# Refining a nanobody against an ASCH domain-containing protein

The starting design is a 117-residue nanobody that meets its target, an ASCH domain-containing protein from Pseudomonadota, with all three CDR loops and part of its framework. Every structure and outcome here is a model's prediction, not a laboratory measurement.

Target sequence: MTLQPYVQVDDTPFSVSSADIERHRGKPWRAGRNGVGLNELDYGEVIFRFQDCGRLEEITLQAKVVKLGNVAVPFEALAGFIRGQDPQAFDRAGFLVSPAFGVAFDPAEPFWVTALARHCIPEWEKL

Starting nanobody: QVQLQESGGGLVQPGGSLRLSCAASGFTFSDYSMRWYRQAPGEEREFVAFINSGGSRINYADSVKGRFTISRDNGKNTLYLQMNSLKPEDTAVYFCVAQYHGRVSSWGQGTQVTVSS

The predicted pose of the binder on its target:
């Protein structure tokens, strides 16, 4: 996972629409609205989560390593790295959330990492 | 419609036991990791226990280790919490939470557990 915080994950910018995703990747393996009001396009190894208005909120994928600029952080070291580097990091519902890096993940569920759009941080603070 | 419904709460004396259930519907339960949370009046929600989708990974809050047991029956779409040696400090509303690949995807409405003499 190559993360540019709040901008893009690998080759996918947060500005994409669900139609852009489906045009590029085809039909998802599963799609639907989850219990917290996000519309999911599930491609197995990557999940795109949209607001009802069509705004991309989250890009989640399995990441054994998260690349943040020139730093490559293994998943097993990600919590320690974030707590050491982001004084604004917080815990919600078992997730470690980093406003500095625009990322949320559950250390107990390897290797799922959620990259956040900037407007998601207040929503995660309310969990 | 994704739904989680807790049951099995109630009033119990210190040292007693309760078994909570969480019935899941509207999603493929076996794909989801599950958690129990609790919230006492005027407090923030507190993590209690975690179980992954296959049941092979389980974690507990230190305050409940050795007293509480999380389990799941993927054939019945049901999550369980066996609570033994209950203390007044365990008094709270207990919530089940469904988690799918890096996201909390649903919360239950909660069931009240009251431990008092």
């Amino acid at each position: 996972m190559t993360l540019q915080p709040y901008v893009q994950v690998d080759d996918t910018p947060f500005s994409v629409s669900s139609a852009d995703i489906e045009r590029h990747r085809g039909k998802p393996w599963r799609a639907g609205r989850n219990g917290v009001g996000l519309n999911e396009l599930d491609y197995g190894e990557v999940i795109f989560r949209f607001q009802d208005c069509g705004r991309l909120e989250e890009i989640t994928l399995q990441a054994k390593v998260v690349k943040l600029g020139n730093v490559a952080v293994p998943f097993e070291a990600l919590a320690g790295f974030i707590r050491g580097q982001d004084p604004q990091a917080f815990d919600r519902a078992g997730f470690l959330v980093s406003p500095a890096f625009g990322v949320a993940f559950d250390p107990a569920e390897p290797f799922w990492v959620t990259a956040l759009a900037r407007h998601c941080i207040p929503e995660w603070e309310k969990l | 419609q994704v739904q989680l419904q807790e049951s099995g709460g109630g009033l119990v004396q210190p040292g007693g036991s309760l078994r909570l259930s969480c019935a899941a519907s509207g999603f493929t339960f076996s794909d989801y990791s599950m958690r129990w949370y609790r919230q006492a009046p005027g407090e923030e929600r507190e993590f209690v226990a975690f179980i992954n989708s296959g049941g092979s990974r389980i974690n507990y809050a230190d305050s409940v280790k050795g007293r509480f047991t999380i389990s799941r029956d993927n054939g019945k779409n049901t999550l369980y919490l066996q609570m033994n040696s209950l203390k007044p400090e365990d008094t709270a509303v207990y919530f089940c939470v469904a988690q799918y690949h890096g996201r909390v995807s649903s919360w239950g409405q909660g069931t009240q557990v009251t431990v008092s003499s």

Numbering runs sequentially along each chain. CDR3, from Gln99 to Ser105, lies across target strands carrying Ile47, Arg49, Glu58, Phe95 and Trp112. In CDR1, Asp31 pairs with target Arg30, and Arg35 with target Asp106. Arg57 of CDR2 reaches target Ala108, while framework Tyr37 rests on target Ala93. Each candidate makes one mutation in the best design so far, called the parent.

## 1. Serine 105 to leucine

As a result of changing serine 105 to leucine, predicted affinity decreases. This CDR3 serine forms backbone-to-backbone hydrogen bonds with target Gly35 and Val36. Leucine still leans on target Asn34 but loses those bonds, perhaps because its bulk displaces the main chain. Serine stays.

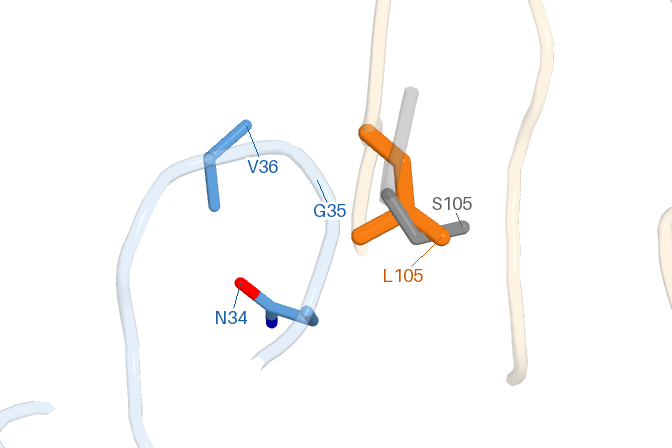
Serine 105 (gray) to leucine (orange), with target Asn34, Gly35 and Val36 in blue. Each close-up shows one of several predicted models, with close polar atoms joined by dashes; the text counts only contacts that most of the models share.

## 2. Valine 104 to isoleucine

Computed affinity following the mutation of valine 104 to isoleucine turns out about unchanged. Either side chain gives CDR3 a hydrophobic contact with target Phe95. Nearby, the loop gives up backbone hydrogen bonds to target Arg49 and Thr114 and bonds to Glu109 instead. The parent is retained.

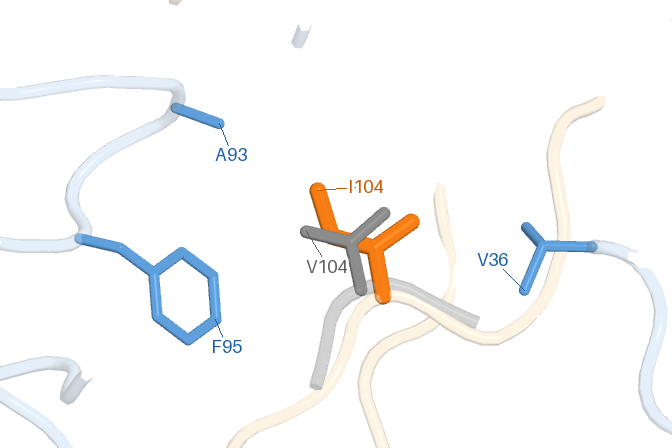
Valine 104 to isoleucine, beside target Val36, Ala93 and Phe95.

## 3. Arginine 57 to tryptophan

Versus the parent, the candidate changing arginine 57 to tryptophan is predicted to bind far worse. The CDR2 arginine lies against target Ala108 and hydrogen-bonds to its backbone. With tryptophan the nanobody cannot be placed reliably, so the cause is unclear. The mutation is dropped.

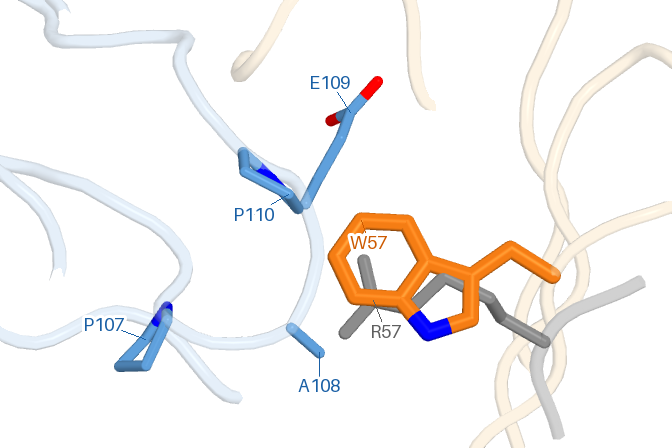
Arginine 57 to tryptophan, near target Pro107, Ala108, Glu109 and Pro110.

## 4. Threonine 28 to tyrosine

Against the target, threonine 28 to tyrosine makes for a better predicted binder. Threonine in CDR1 only grazes target Arg30, whereas tyrosine settles against it. Aromatic rings suit arginine's flat, charged end, which may outweigh the losses: binder Tyr100 no longer hydrogen-bonds to that arginine, and binder Arg57 stops resting on target Ala108. This candidate becomes the parent.

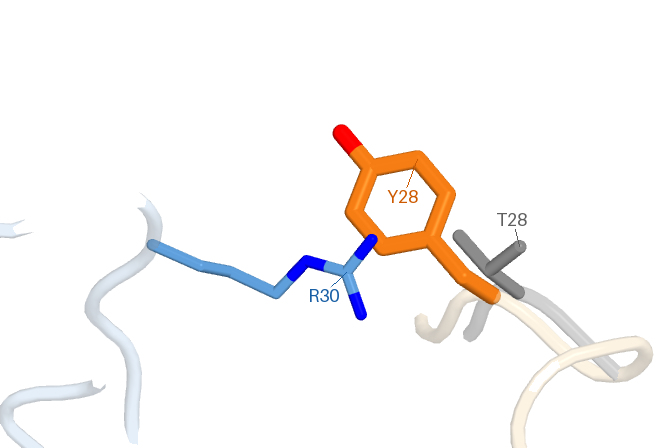
Threonine 28 to tyrosine, with target Arg30.

## 5. Glutamine 99 to lysine

With glutamine 99 changed to lysine, modelled binding holds roughly steady. The CDR3 glutamine touches target Phe95 and hydrogen-bonds to Asp106 and Glu109. Lysine keeps the Phe95 contact, forms a salt bridge with Asp106 and bonds to the target's Ala93 backbone. However, it loses the Glu109 bond, and binder Tyr100 no longer presses against target Asp42. The trade appears even, and glutamine stays.

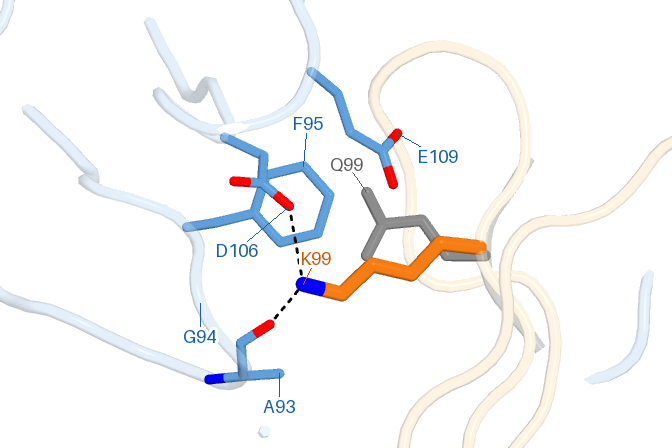
Glutamine 99 to lysine, among target Ala93, Phe95, Asp106 and Glu109.

## 6. Tyrosine 32 to histidine

Tyrosine 32 to histidine, compared with the parent, is predicted to enhance affinity for the target. Neither residue touches the target consistently, so the contacts do not explain the gain. An indirect effect on the shape of CDR1 is one possibility. His32 joins Tyr28 in the new parent.

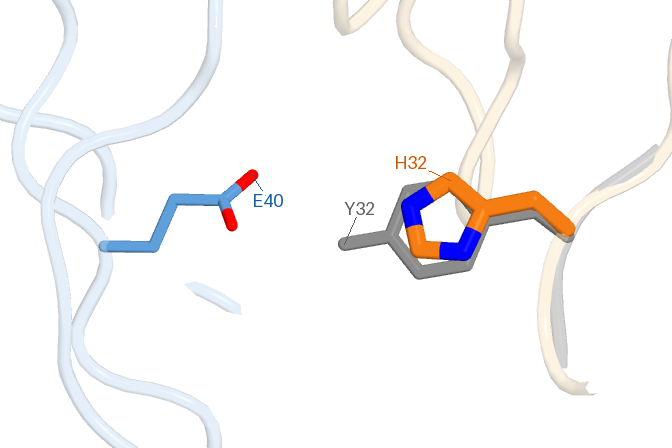
Tyrosine 32 to histidine, shown with target Glu40.

## 7. Arginine 35 to tyrosine

As a result of changing arginine 35 to tyrosine, predicted affinity decreases sharply. The salt bridge from CDR1 to target Asp106 becomes a hydrogen bond, and binder Gln99 loses its bond to target Glu109. A neutral hydroxyl seems a poor substitute for the positive charge, and the ring may disturb its neighbours. Arginine is kept.

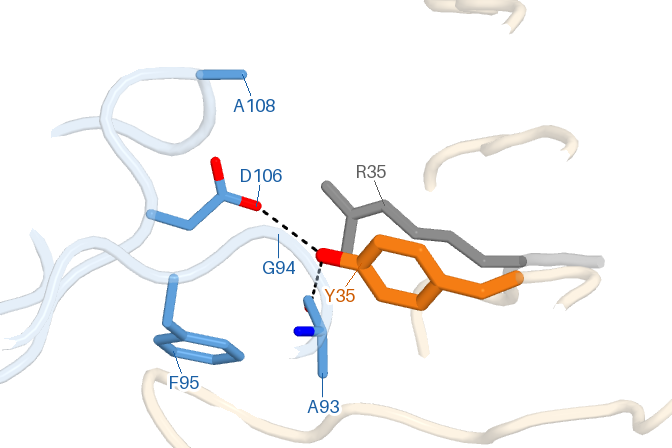
Arginine 35 to tyrosine, near target Ala93, Phe95, Asp106 and Ala108.

## 8. Tyrosine 100 to aspartate

Computed affinity following the mutation of tyrosine 100 to aspartate turns out much lower. This CDR3 tyrosine covers target Ile47 and Asp42, hydrogen-bonds to the latter, and bonds to Arg49 through its own backbone. Aspartate exchanges all this for a salt bridge with Arg49 and brings a negative charge close to target Glu40. Lost packing and repulsion probably outweigh the new pairing. The parent stands.

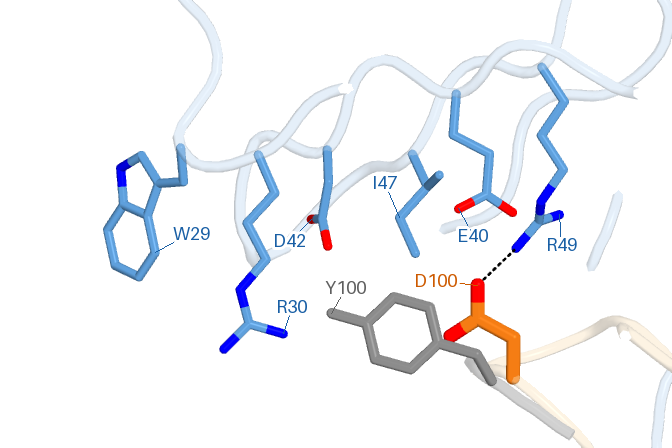
Tyrosine 100 to aspartate, among target Glu40, Asp42, Ile47 and Arg49.

## 9. Serine 106 to methionine

Versus the parent, the candidate changing serine 106 to methionine is expected to bind about equally well. Serine, at the end of CDR3, just brushes target Gly35 and Val36. Methionine makes fuller contact with Gly35, but binder Val2 comes off target Asn34, which may cancel the benefit. The mutation is not carried forward.

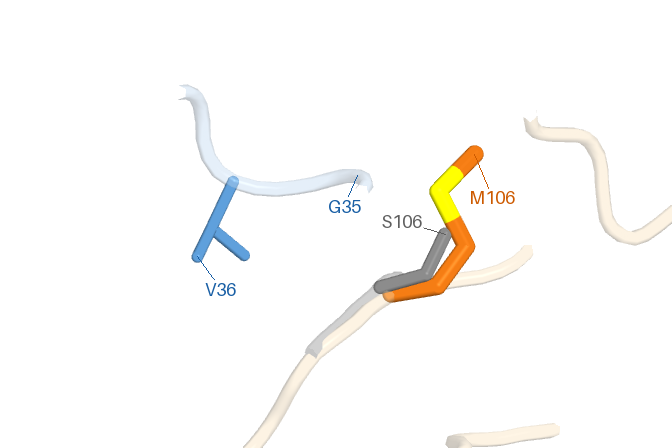
Serine 106 to methionine, beside target Gly35 and Val36.

## 10. Glycine 102 to serine

Against the target, glycine 102 to serine makes for a worse predicted binder. The backbone of this CDR3 glycine hydrogen-bonds to target Thr114. Serine keeps that bond, touches target Trp112, and adds bonds to the target's Thr114, Glu109 and Ala104 backbone. Binder Tyr100 also regains its bond to target Arg30, while binder His101 loses its backbone bond to target Arg49.

Added contacts need not help: the loop may depend on glycine's small size or backbone freedom. Glycine stays.

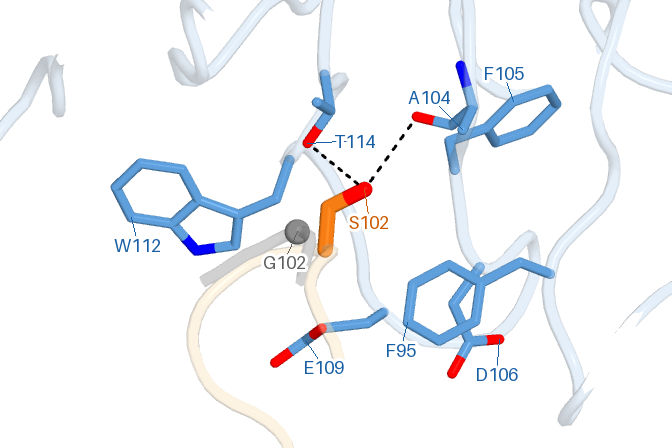
Glycine 102 to serine, among target Ala104, Glu109, Trp112 and Thr114.

## 11. Arginine 35 to asparagine

With arginine 35 changed to asparagine, modelled binding weakens. The short, neutral side chain loses the salt bridge to target Asp106 and finds no lasting contact. Both replacements tried here remove the charge, suggesting that it matters. Tyrosine costs more despite bonding to Asp106, possibly because of its bulk. The parent is unchanged.

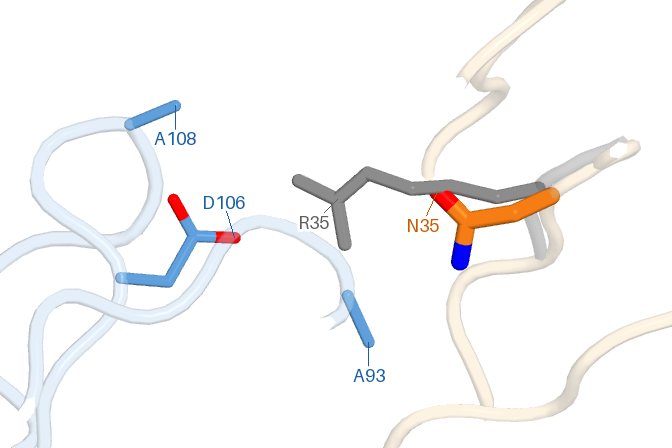
Arginine 35 to asparagine, with target Ala93, Asp106 and Ala108.

## 12. Arginine 103 to phenylalanine

Arginine 103 to phenylalanine, compared with the parent, is predicted to reduce affinity greatly. The CDR3 arginine nestles against target Arg49, Glu58 and Trp124, forming a salt bridge with Glu58. Phenylalanine touches the same residues plus target Val36 and Leu38, but the bridge disappears, as does the backbone bond from binder His101 to target Arg49. Covering a carboxylate without balancing its charge is probably costly. Arginine remains.

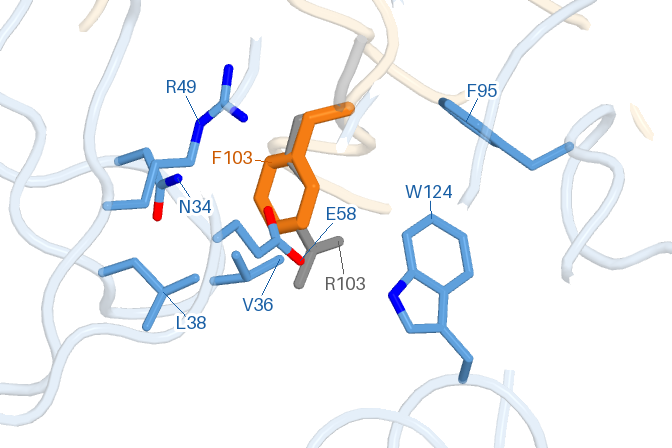
Arginine 103 to phenylalanine, among target Val36, Leu38, Arg49, Glu58 and Trp124.

## 13. Aspartate 31 to tyrosine

As a result of changing aspartate 31 to tyrosine, predicted affinity decreases. CDR1 trades its salt bridge with target Arg30 for a glancing contact with target Trp29. A new hydrogen bond from binder Arg45 to the backbone of target Leu127 apparently does not compensate, and the mutation is set aside.

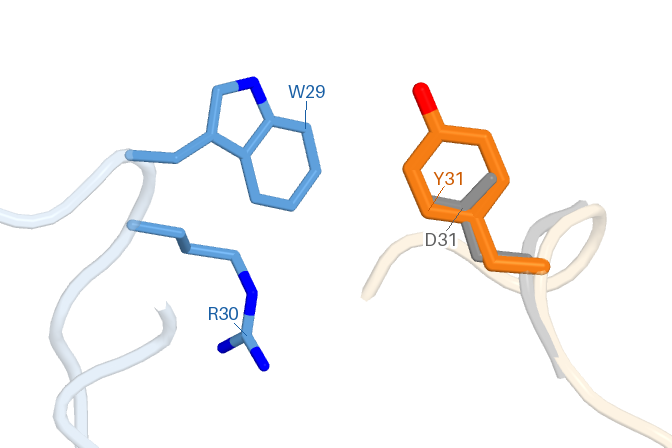
Aspartate 31 to tyrosine, beside target Trp29 and Arg30.

## 14. Glycine 102 to tryptophan

Computed affinity following the mutation of glycine 102 to tryptophan turns out far lower. Glycine brings the CDR3 backbone within bonding distance of target Thr114, whereas tryptophan yields no dependable model of the complex. Together with the milder loss for serine, this suggests there is little room for a side chain. Glycine is retained.

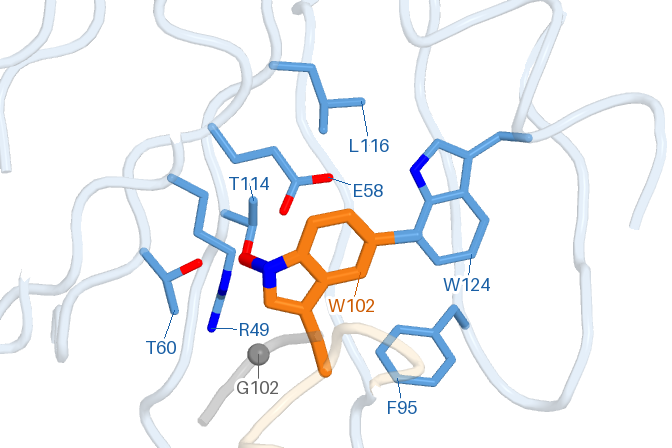
Glycine 102 to tryptophan, with target Arg49, Glu58, Thr60, Phe95 and Thr114.

## 15. Serine 105 to proline

Versus the parent, the candidate changing serine 105 to proline is predicted to bind far worse. Serine pairs its backbone with target Gly35 and Val36, while the proline candidate's placement is too uncertain to read contacts from. Proline lacks an amide hydrogen and restricts the main chain, so it plausibly breaks the pairing that leucine also loses. Serine stays.

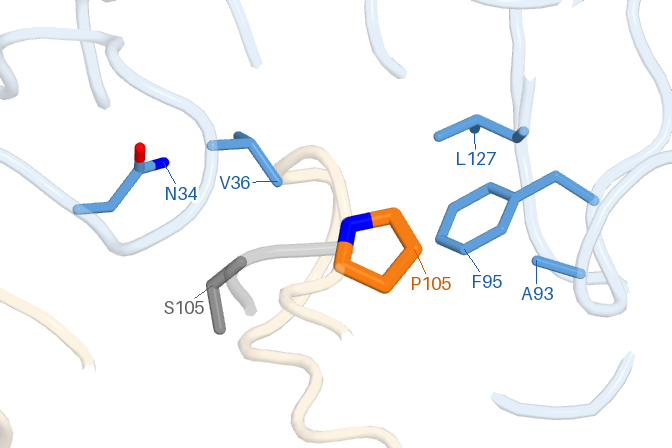
Serine 105 to proline, laid onto the parent's pose near target Asn34, Val36 and Phe95.

## What this target wants from a binder

The best design carries threonine 28 to tyrosine and tyrosine 32 to histidine. It is predicted to bind far better than the starting design, with moderate confidence in the modelled interface.

Final nanobody: QVQLQESGGGLVQPGGSLRLSCAASGFYFSDHSMRWYRQAPGEEREFVAFINSGGSRINYADSVKGRFTISRDNGKNTLYLQMNSLKPEDTAVYFCVAQYHGRVSSWGQGTQVTVSS

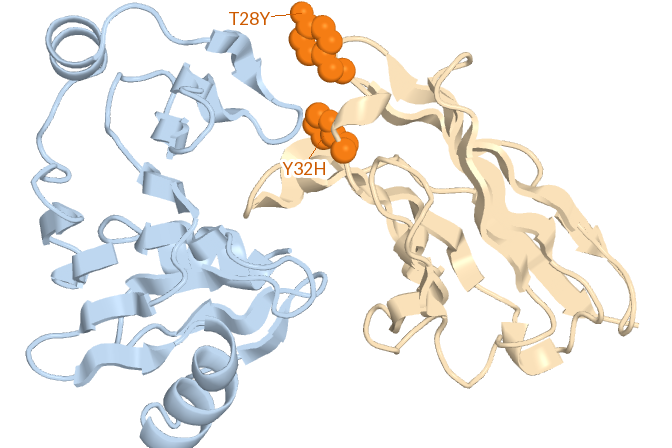
The final complex, with the target pale blue, the binder pale orange, and binder Tyr28 and His32 as orange spheres.

The predictions favor a binder that matches the target's charges: arginine at 35 for target Asp106, arginine at 103 for target Glu58, and aspartate at 31 for target Arg30. They also favor aromatic rings at 28, against target Arg30, and at 100, over target Asp42 and Ile47. Histidine is preferred to tyrosine at 32, for reasons the contacts leave open.

CDR3 carries much of the modelled interface, partly through its backbone, and fares best with glycine at 102 and serine at 105. Binder Ser33, Tyr37 and His101 also make contacts, though no candidate tests them. Lysine at 99, isoleucine at 104 and methionine at 106 are tolerated without clear gain.

The predictions argue against giving up the existing salt bridges, even for extra packing, and against placing an acid at 100, near target Glu40. They also disfavor adding a side chain at 102, leucine or proline at 105, and tryptophan at 57.